Designing an antibody against a DUF3889 domain

The surface this antibody covers on the DUF3889 domain-containing protein of Peribacillus loiseleuriae is built from strands and a neighbouring helix, with hydrophobic and charged side chains intermixed. The binder is an Fv with heavy (HC) and light (LC) chains, each numbered sequentially. All structures and binding outcomes here are in silico predictions, not measurements. Each variant is compared with its parent, the best design so far.

Target: MLSGECFATKKTQEKYPNARIIDYLHIGRISGPQSSIEKFKLRLRDNRREFGVFINSEYNNETERVIKISYKETPN

Starting design: VH: QVQLQQSGPELVKPGVSVKISCKASGYSLGGYEWYWVKQRPGQGLEWIGWINTLFGLIKYNEKFKGKATLTADTSSSTASMQLSSLTSEDSAVYFCAREDSADMAYWGQGTSVTVSS VL: DIVLTQSPASLAVSLGQRATISCRASESLTVEGFDQLNWYQQKPGQPPKLLIYRASNLQSGIPARFSGSGSRTDFTLTINPVEADDVATYYCQQSKSSPITFGSGTKLEIK

The predicted pose of the binder on its target:
């Protein structure tokens, strides 16, 4: 879902305003009957560190509006 | 349905550079990653690199750093790959591809590059 | 680099029978519960065509006689039943980490 990707990118920039995105992986999608979750992994770099972040973007199947985004940092 | 049209075949002398273009047309709800793949005659597939136009990211297979340069123009829906300092080892068919859900879902027809003296 | 080992290198199958093609990865391709392994078909003079993505998902427009299974390091492409149009070379490909790599291919023939 492309709208979920663009929205996740924007929200990631808001959460990590001093970091640049230096790598990207679209992991996959969990499809549910009413909502689905697009899963991404970004690699970010700021002045002091380089780290990964897993992003889940849940959206409504019919409206395609994002319901929730979650973040989980990882060292690599 | 996305369609990718590549520029035509190239017959060139060693030492020159060529630029292969790949233009997308048709409806696409996304697809920000453009992949480039090399295939020598009768051989398998070798990933050259990708360019992600959403993030402005370019990743190269280390084997092709210095050989290939990837660019993209989102306003014209065109991606390009320049191959420099060509040798006979560069003679191959070169494919562009675009992602759909993080895979190479749409492929161009291929561009044959022949390097001969 | 992640090495993908395909077997067999070539396969001859009667029309209407099942073809099974194996791909083994040198490390797990699983990321957050998804296997980053795709399957492509390529006929001579044509670009590759995506058949299966993330190990088991059938690409839109691909006949249901194509299926993918497996996880982590061991993956299988199944064609059942085999039709004459399936004569081609089949490749697996991983997207887990750079460099993106392909298997060496399996050539399917009708006997």
């Amino acid at each position: 879902m492309l709208s979920g990707e663009c929205f996740a990118t924007k929200k990631t920039q808001e959460k990590y305003p001093n970091a640049r995105i230096i790598d990207y992986l679209h992991i996959g999608r969990i499809s549910g009957p009413q909502s689905s979750i697009e899963k991404f992994k970004l690699r970010l770099r700021d002045n002091r560190r380089e780290f990964g972040v897993f992003i889940n973007s849940e959206y409504n199947n019919e409206t395609e509006r994002v319901i929730k985004i979650s973040y989980k940092e990882t060292p690599n | 349905q996305v369609q990718l049209q590549q520029s035509g075949p190239e017959l060139v002398k060693p030492g020159v550079s060529v630029k292969i273009s790949c233009k997308a047309s048709g409806y696409s709800l996304g697809g920000y990653e453009w992949y480039w793949v090399k295939q020598r005659p009768g051989q398998g597939l070798e990933w050259i690199g990708w360019i992600n136009t959403l993030f402005g990211l370019i990743k190269y297979n280390e084997k092709f750093k210095g050989k290939a340069t990837l660019t993209a123009d989102t306003s014209s829906s065109t991606a390009s790959m320049q191959l420099s300092s060509l040798t006979s080892e560069d003679s191959a068919v070169y494919f562009c591809a675009r992602e759909d859900s993080a895979d190479m879902a749409y492929w161009g027809q291929g561009t044959s590059v022949t390097v001969s003296s | 680099d992640i090495v993908l080992t395909q077997s067999p290198a070539s396969l001859a199958v009667s029309l209407g029978q099942r073809a099974t093609i194996s791909c083994r990865a040198s490390e797990s391709l699983t990321v957050e519960g998804f296997d980053q392994l795709n399957w492509y078909q390529q006929k001579p003079g044509q670009p590759p065509k995506l058949l299966i993505y993330r190990a088991s998902n059938l690409q839109s427009g691909i006949p249901a006689r194509f299926s993918g299974s497996g996880s982590r390091t061991d993956f299988t492409l199944t064609i059942n039943p085999v039709e004459a149009d399936d004569v081609a070379t089949y490749y697996c490909q991983q997207s887990k980490s750079s460099p993106i790599t392909f298997g060496s291919g399996t050539k399917l023939e009708i006997k």

Would you expect LC V31H and E32A to destabilise the complex? Result: Yes, it is likely much less stable. In the parent, LC Val31 rests against target Leu25 and Ile27, while LC Glu32 forms a salt bridge with target Lys39. The variant cannot be placed reliably, so blaming the loss of these contacts is only an inference.

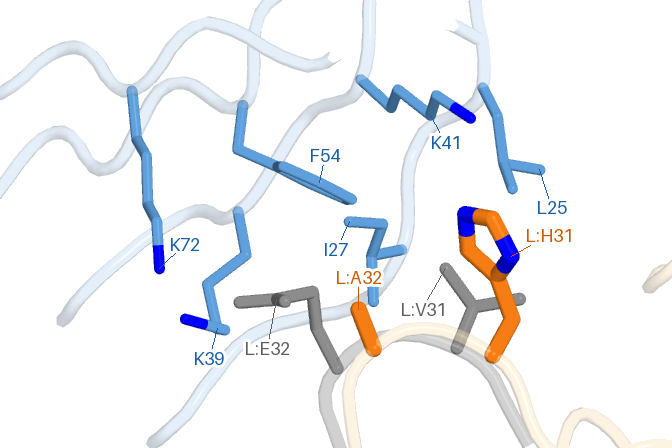
LC V31H and E32A, with old side chains gray, new ones orange, and target residues including Leu25, Ile27 and Lys39 blue. The close-ups each come from a single predicted structure, whose polar contacts are dashed; some don't hold up in repeat predictions, and the text doesn't count them.

Are LC F34V, Q36W and S95M likely to hurt the interaction? Result: Yes, they probably hurt it badly. In the parent, LC Phe34 covers target Ile27 through Ile30 and Lys39, LC Gln36 hydrogen-bonds to the Ile27 backbone, and LC Ser95 grazes target Leu25. No dependable structure emerges to show which change matters.

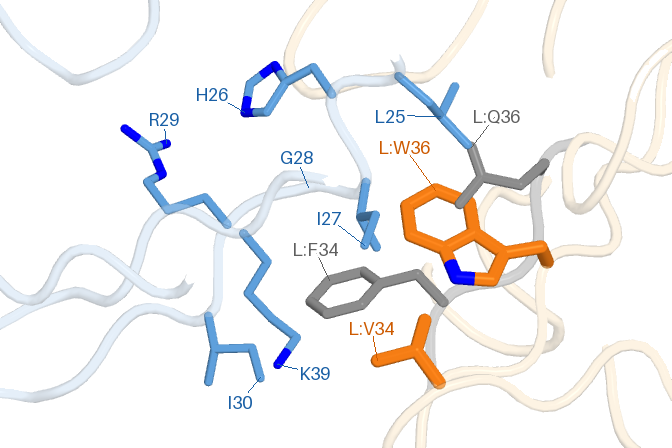
LC F34V and Q36W near target Ile27, Ile30 and Lys39.

Would HC Y32G and E33A with LC F34Y bind less well than the parent? Result: No, predicted binding is about equal, and the parent stays. The shortened HC side chains largely release target Glu5 and Tyr24, while LC Tyr34 still covers target Ile27, Ile30 and Lys39. LC Glu32 loses its salt bridge, but one between HC Asp100 and target Arg29 may compensate.

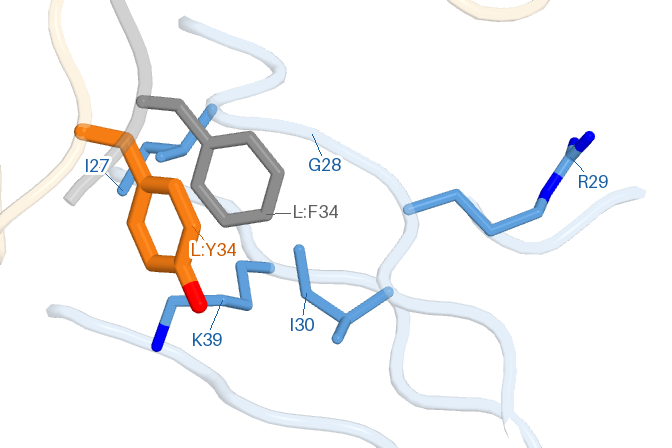
LC F34Y near target Ile27, Ile30 and Lys39.

Does HC G30I with LC Q36V and R54M weaken or strengthen the association? Result: It is predicted to weaken it greatly. HC position 30 stays off the target, and LC Met54 meets target Gly28 as arginine did. LC Val36 gives up the hydrogen bond to target Ile27, and may be too short to offer packing in exchange.

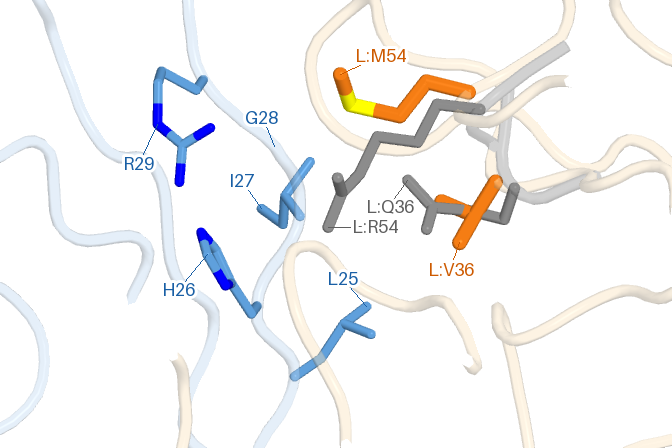
LC Q36V and R54M near target Ile27 and Gly28.

If HC Y32L and L54Y and LC E32I were the only differences, would binding remain the same? Result: No, it is expected to fall sharply. Both HC positions loosen their hold on target Glu5. LC Ile32 keeps contact with target Ile27 and Phe54 but has no charge to pair with Lys39, and the binder shifts position.

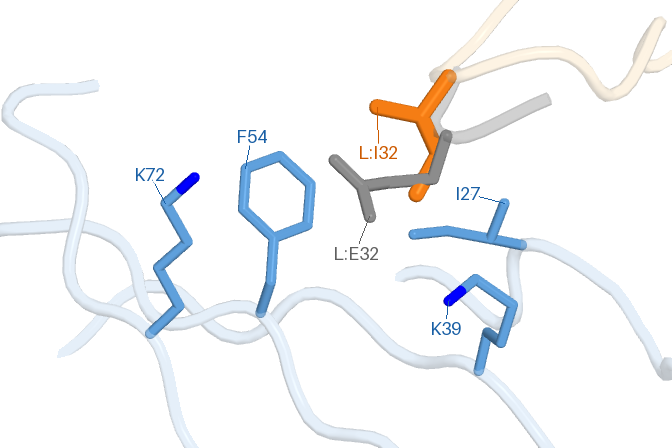
LC E32I near target Ile27, Lys39 and Phe54.

Where does the HC Y32M, F55W and L57H variant stand? Result: Behind the parent in predicted binding. HC Met32 trades target Glu5 for Cys6, and HC His57 retains only target Ile21. HC Phe55 lay against target Thr9, Ile21, Tyr24 and Leu42, whereas tryptophan meets Thr9, Lys10 and Gln13, suggesting that the larger ring fits the hydrophobic patch poorly.

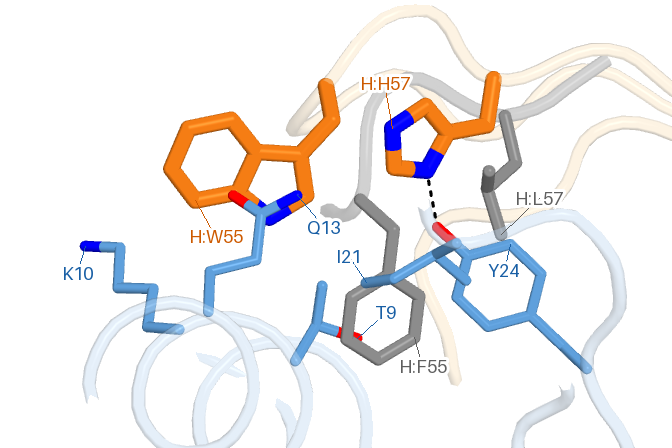
HC F55W and L57H near target Thr9, Ile21 and Tyr24, with the parent overlaid on the new pose.

Would you expect HC E33A and D103A with LC V31I to destabilise the complex? Result: No, it is likely stabilised, and this variant becomes the parent. LC Ile31 touches target Ile27 and Phe54, where valine touched Leu25 and Ile27. HC Ala33 gives up target Tyr24, and HC position 103 has no lasting contact either way. The longer hydrophobic reach may help, as may shedding negative charge.

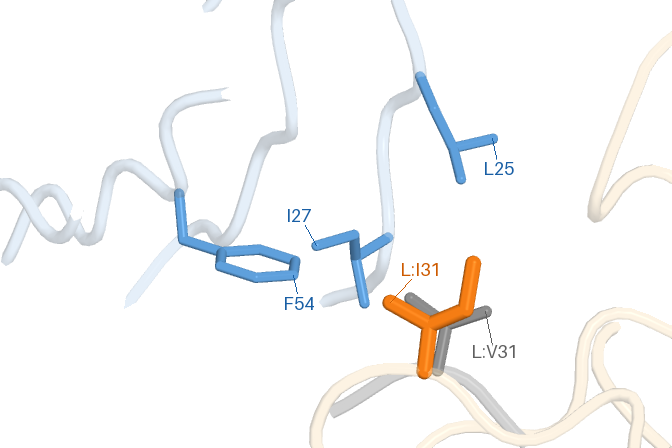
LC V31I near target Leu25, Ile27 and Phe54.

Are HC L54K and L57I with LC E32L likely to hurt the interaction? Result: Yes, they probably do. LC Leu32 keeps target Phe54 but forfeits salt bridges with Lys39 and Lys72, which suggests that an acid suits this spot. HC Lys54 only brushes the helix that leucine rested on, although HC Ile57 adds contact with target Ile21.

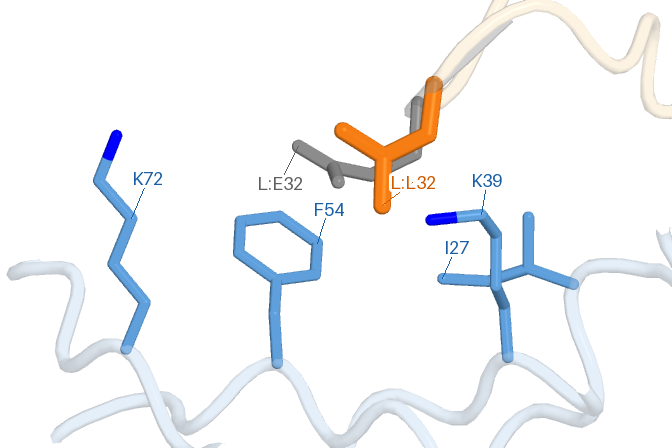
LC E32L near target Lys39, Phe54 and Lys72.

Would HC L54A with LC F34Y bind less well than the parent? Result: No, it is predicted to bind better, and both mutations are kept. HC Ala54 retains target Glu5 and releases Cys6. Nearby, HC Trp50 now meets target Tyr24, and HC Asn52 hydrogen-bonds to Glu5 and Tyr24, perhaps because alanine lets the loop settle. LC Tyr34 holds target Ile27, Ile30 and Lys39, while LC Glu32 loses its apparently dispensable bridge to Lys39.

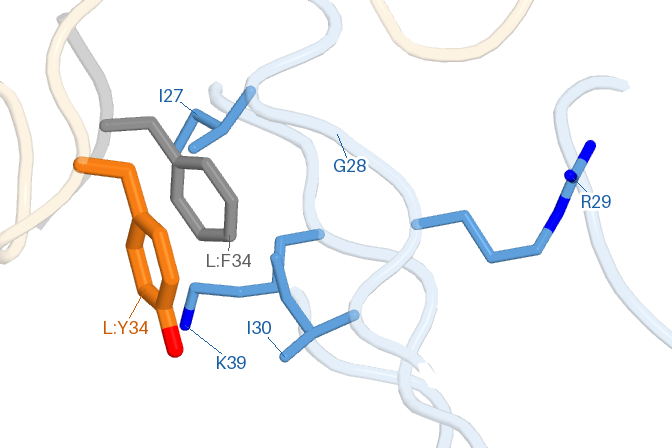
LC F34Y beside target Ile27 through Ile30 and Lys39.

Do LC Q36L and K96Y weaken or strengthen the association? Result: Neither, by prediction, so the parent stays. LC Leu36 exchanges a backbone hydrogen bond for hydrophobic contact with target Leu25 and Ile27, possibly an even trade. LC position 96 only skims Leu25 with either side chain.

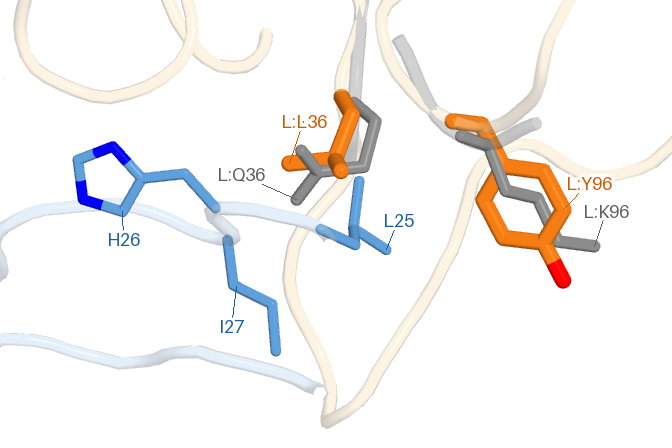
LC Q36L and K96Y near target Leu25 and Ile27.

If HC F55L and LC I31V were the only differences, would binding remain the same? Result: No, it is expected to decrease. HC Leu55 no longer reaches target Glu5, Phe40 or Leu42, and LC Val31 loses target Phe54. Both smaller side chains seem to leave hydrophobic surface uncovered.

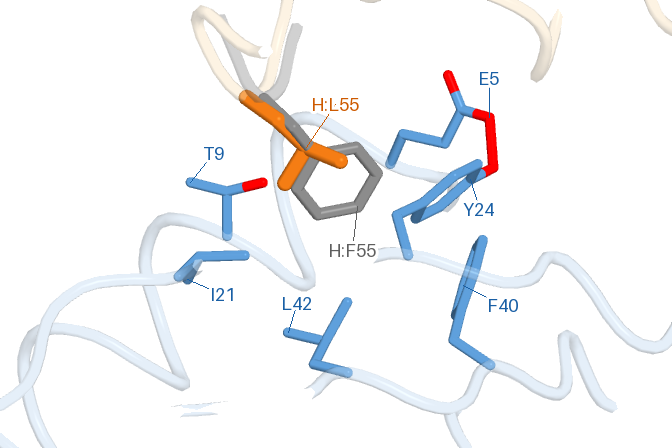
HC F55L near target Tyr24, Phe40 and Leu42.

Where does the HC Y32I and N52D variant stand? Result: Behind the parent in computed binding. HC Ile32 replaces packing against target Glu5 with a backbone hydrogen bond. HC Asp52 keeps target Tyr24 but puts a negative charge beside Glu5, where asparagine made a hydrogen bond, so repulsion plausibly contributes.

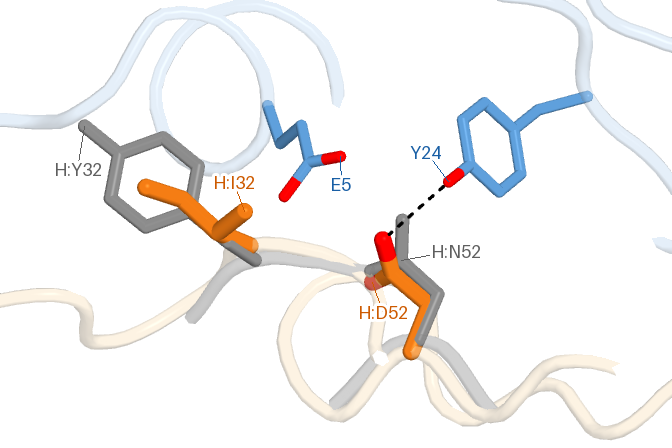
HC Y32I and N52D near target Glu5 and Tyr24.

Would you expect HC Y32N and F55H to destabilise the complex? Result: Yes, it is likely destabilised severely. HC Asn32 hydrogen-bonds to target Glu5, but HC His55 manages only a glancing contact with target Thr9. HC Trp50 and Asn52 also lose target Tyr24. A polar ring seems a poor substitute for phenylalanine in this hydrophobic patch.

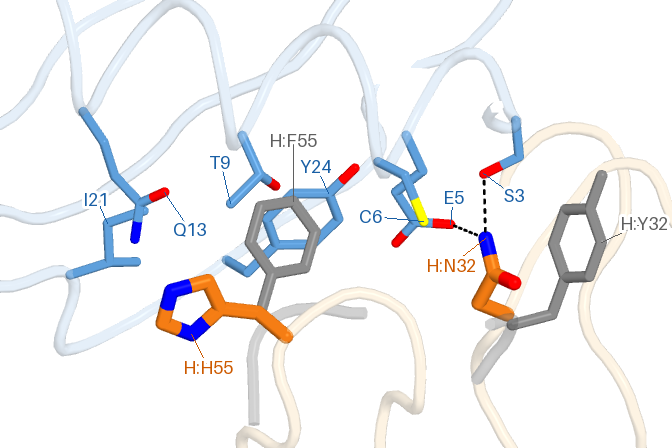
HC Y32N and F55H near target Glu5, Thr9 and Tyr24.

Are HC N52D and LC R54K likely to hurt the interaction? Result: Yes, the predicted loss is large. HC Asp52 again sits near the like charge of target Glu5, and this time loses Tyr24 too. LC Lys54 bonds to the backbone of target His26 instead of Arg29 and leaves Gly28. Either mutation could be responsible.

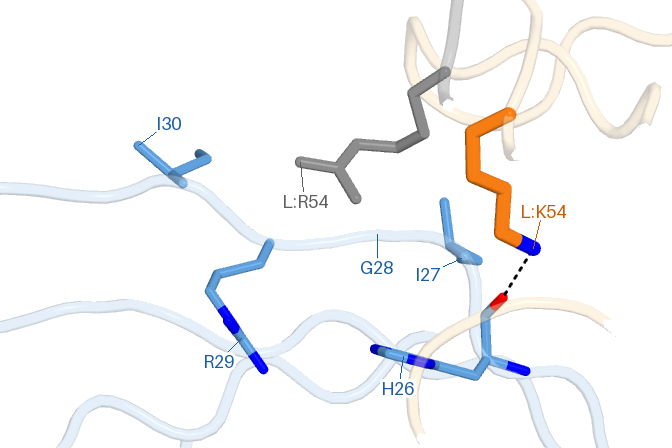
LC R54K near target His26, Gly28 and Arg29.

Would LC Y34L and Q36W bind less well than the parent? Result: Yes, modelled binding is weaker. LC Trp36 swaps the backbone hydrogen bond for packing against target Leu25 and Ile27. LC Leu34 hardly reaches Ile27 and loses target Ile30 and Lys39, suggesting that this stretch needs a broad ring.

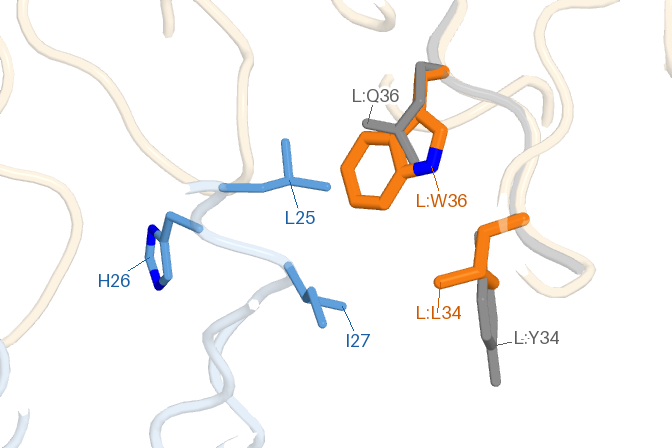
LC Y34L and Q36W near target Leu25 and Ile27, with the parent overlaid on the new pose.

Do HC A102G and LC Q36L weaken or strengthen the association? Result: They are predicted to strengthen it, and both are kept. LC Leu36 again trades its hydrogen bond for packing against target Leu25 and Ile27. HC Ala102 brushed target His26 through Gly28, while glycine brushes only His26. Since Q36L brought no gain alongside K96Y, glycine may help by making room, though the contacts do not settle this.

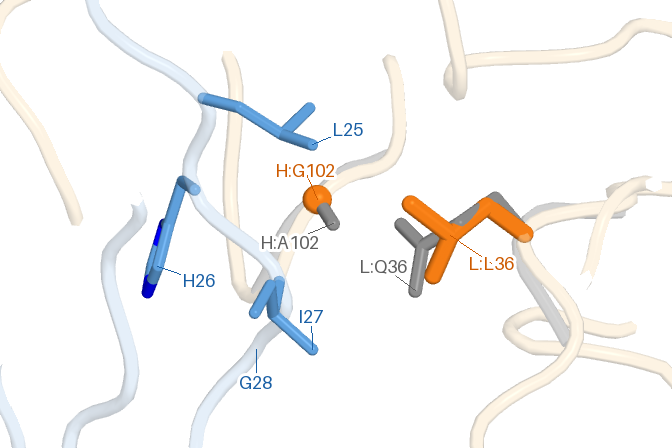
HC A102G and LC Q36L near target Leu25 through Gly28.

The best design carries HC E33A, L54A, A102G and D103A with LC V31I, F34Y and Q36L. Its interface is modelled with confidence, and it is predicted to bind far better than the starting design.

Final design: VH: QVQLQQSGPELVKPGVSVKISCKASGYSLGGYAWYWVKQRPGQGLEWIGWINTAFGLIKYNEKFKGKATLTADTSSSTASMQLSSLTSEDSAVYFCAREDSGAMAYWGQGTSVTVSS VL: DIVLTQSPASLAVSLGQRATISCRASESLTIEGYDLLNWYQQKPGQPPKLLIYRASNLQSGIPARFSGSGSRTDFTLTINPVEADDVATYYCQQSKSSPITFGSGTKLEIK

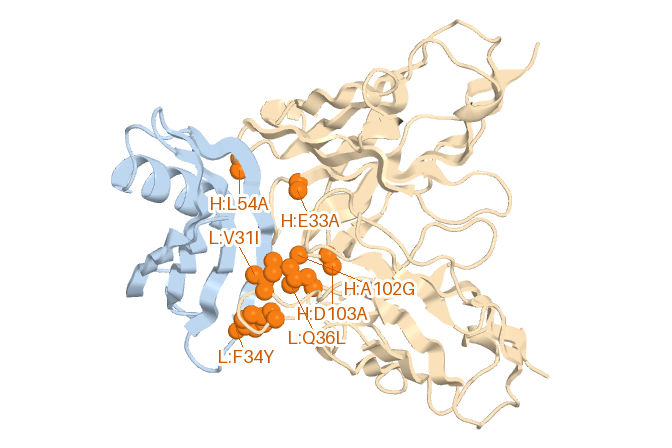
The final complex, with the target pale blue, the binder pale orange and side chains that differ from the start as orange spheres.

What does this target want? Because the mutations come in groups, each preference is an inference. The predictions favor phenylalanine at HC 55, against target Ile21, Tyr24, Phe40 and Leu42, supported by HC Trp50, a neutral Asn52 and a small Ala54. Around target Ile27 they favor isoleucine at LC 31, an aromatic ring at LC 34, and leucine at LC 36 together with glycine at HC 102. Complementary charges complete the interface: HC Lys59 with target Asp23, HC Asp100 with target Arg29, and LC Glu32 with target Lys72. The predictions argue against a new acid beside target Glu5, a smaller, larger or polar replacement for HC Phe55, an aliphatic residue at LC 34, and giving up LC Glu32 or Arg54.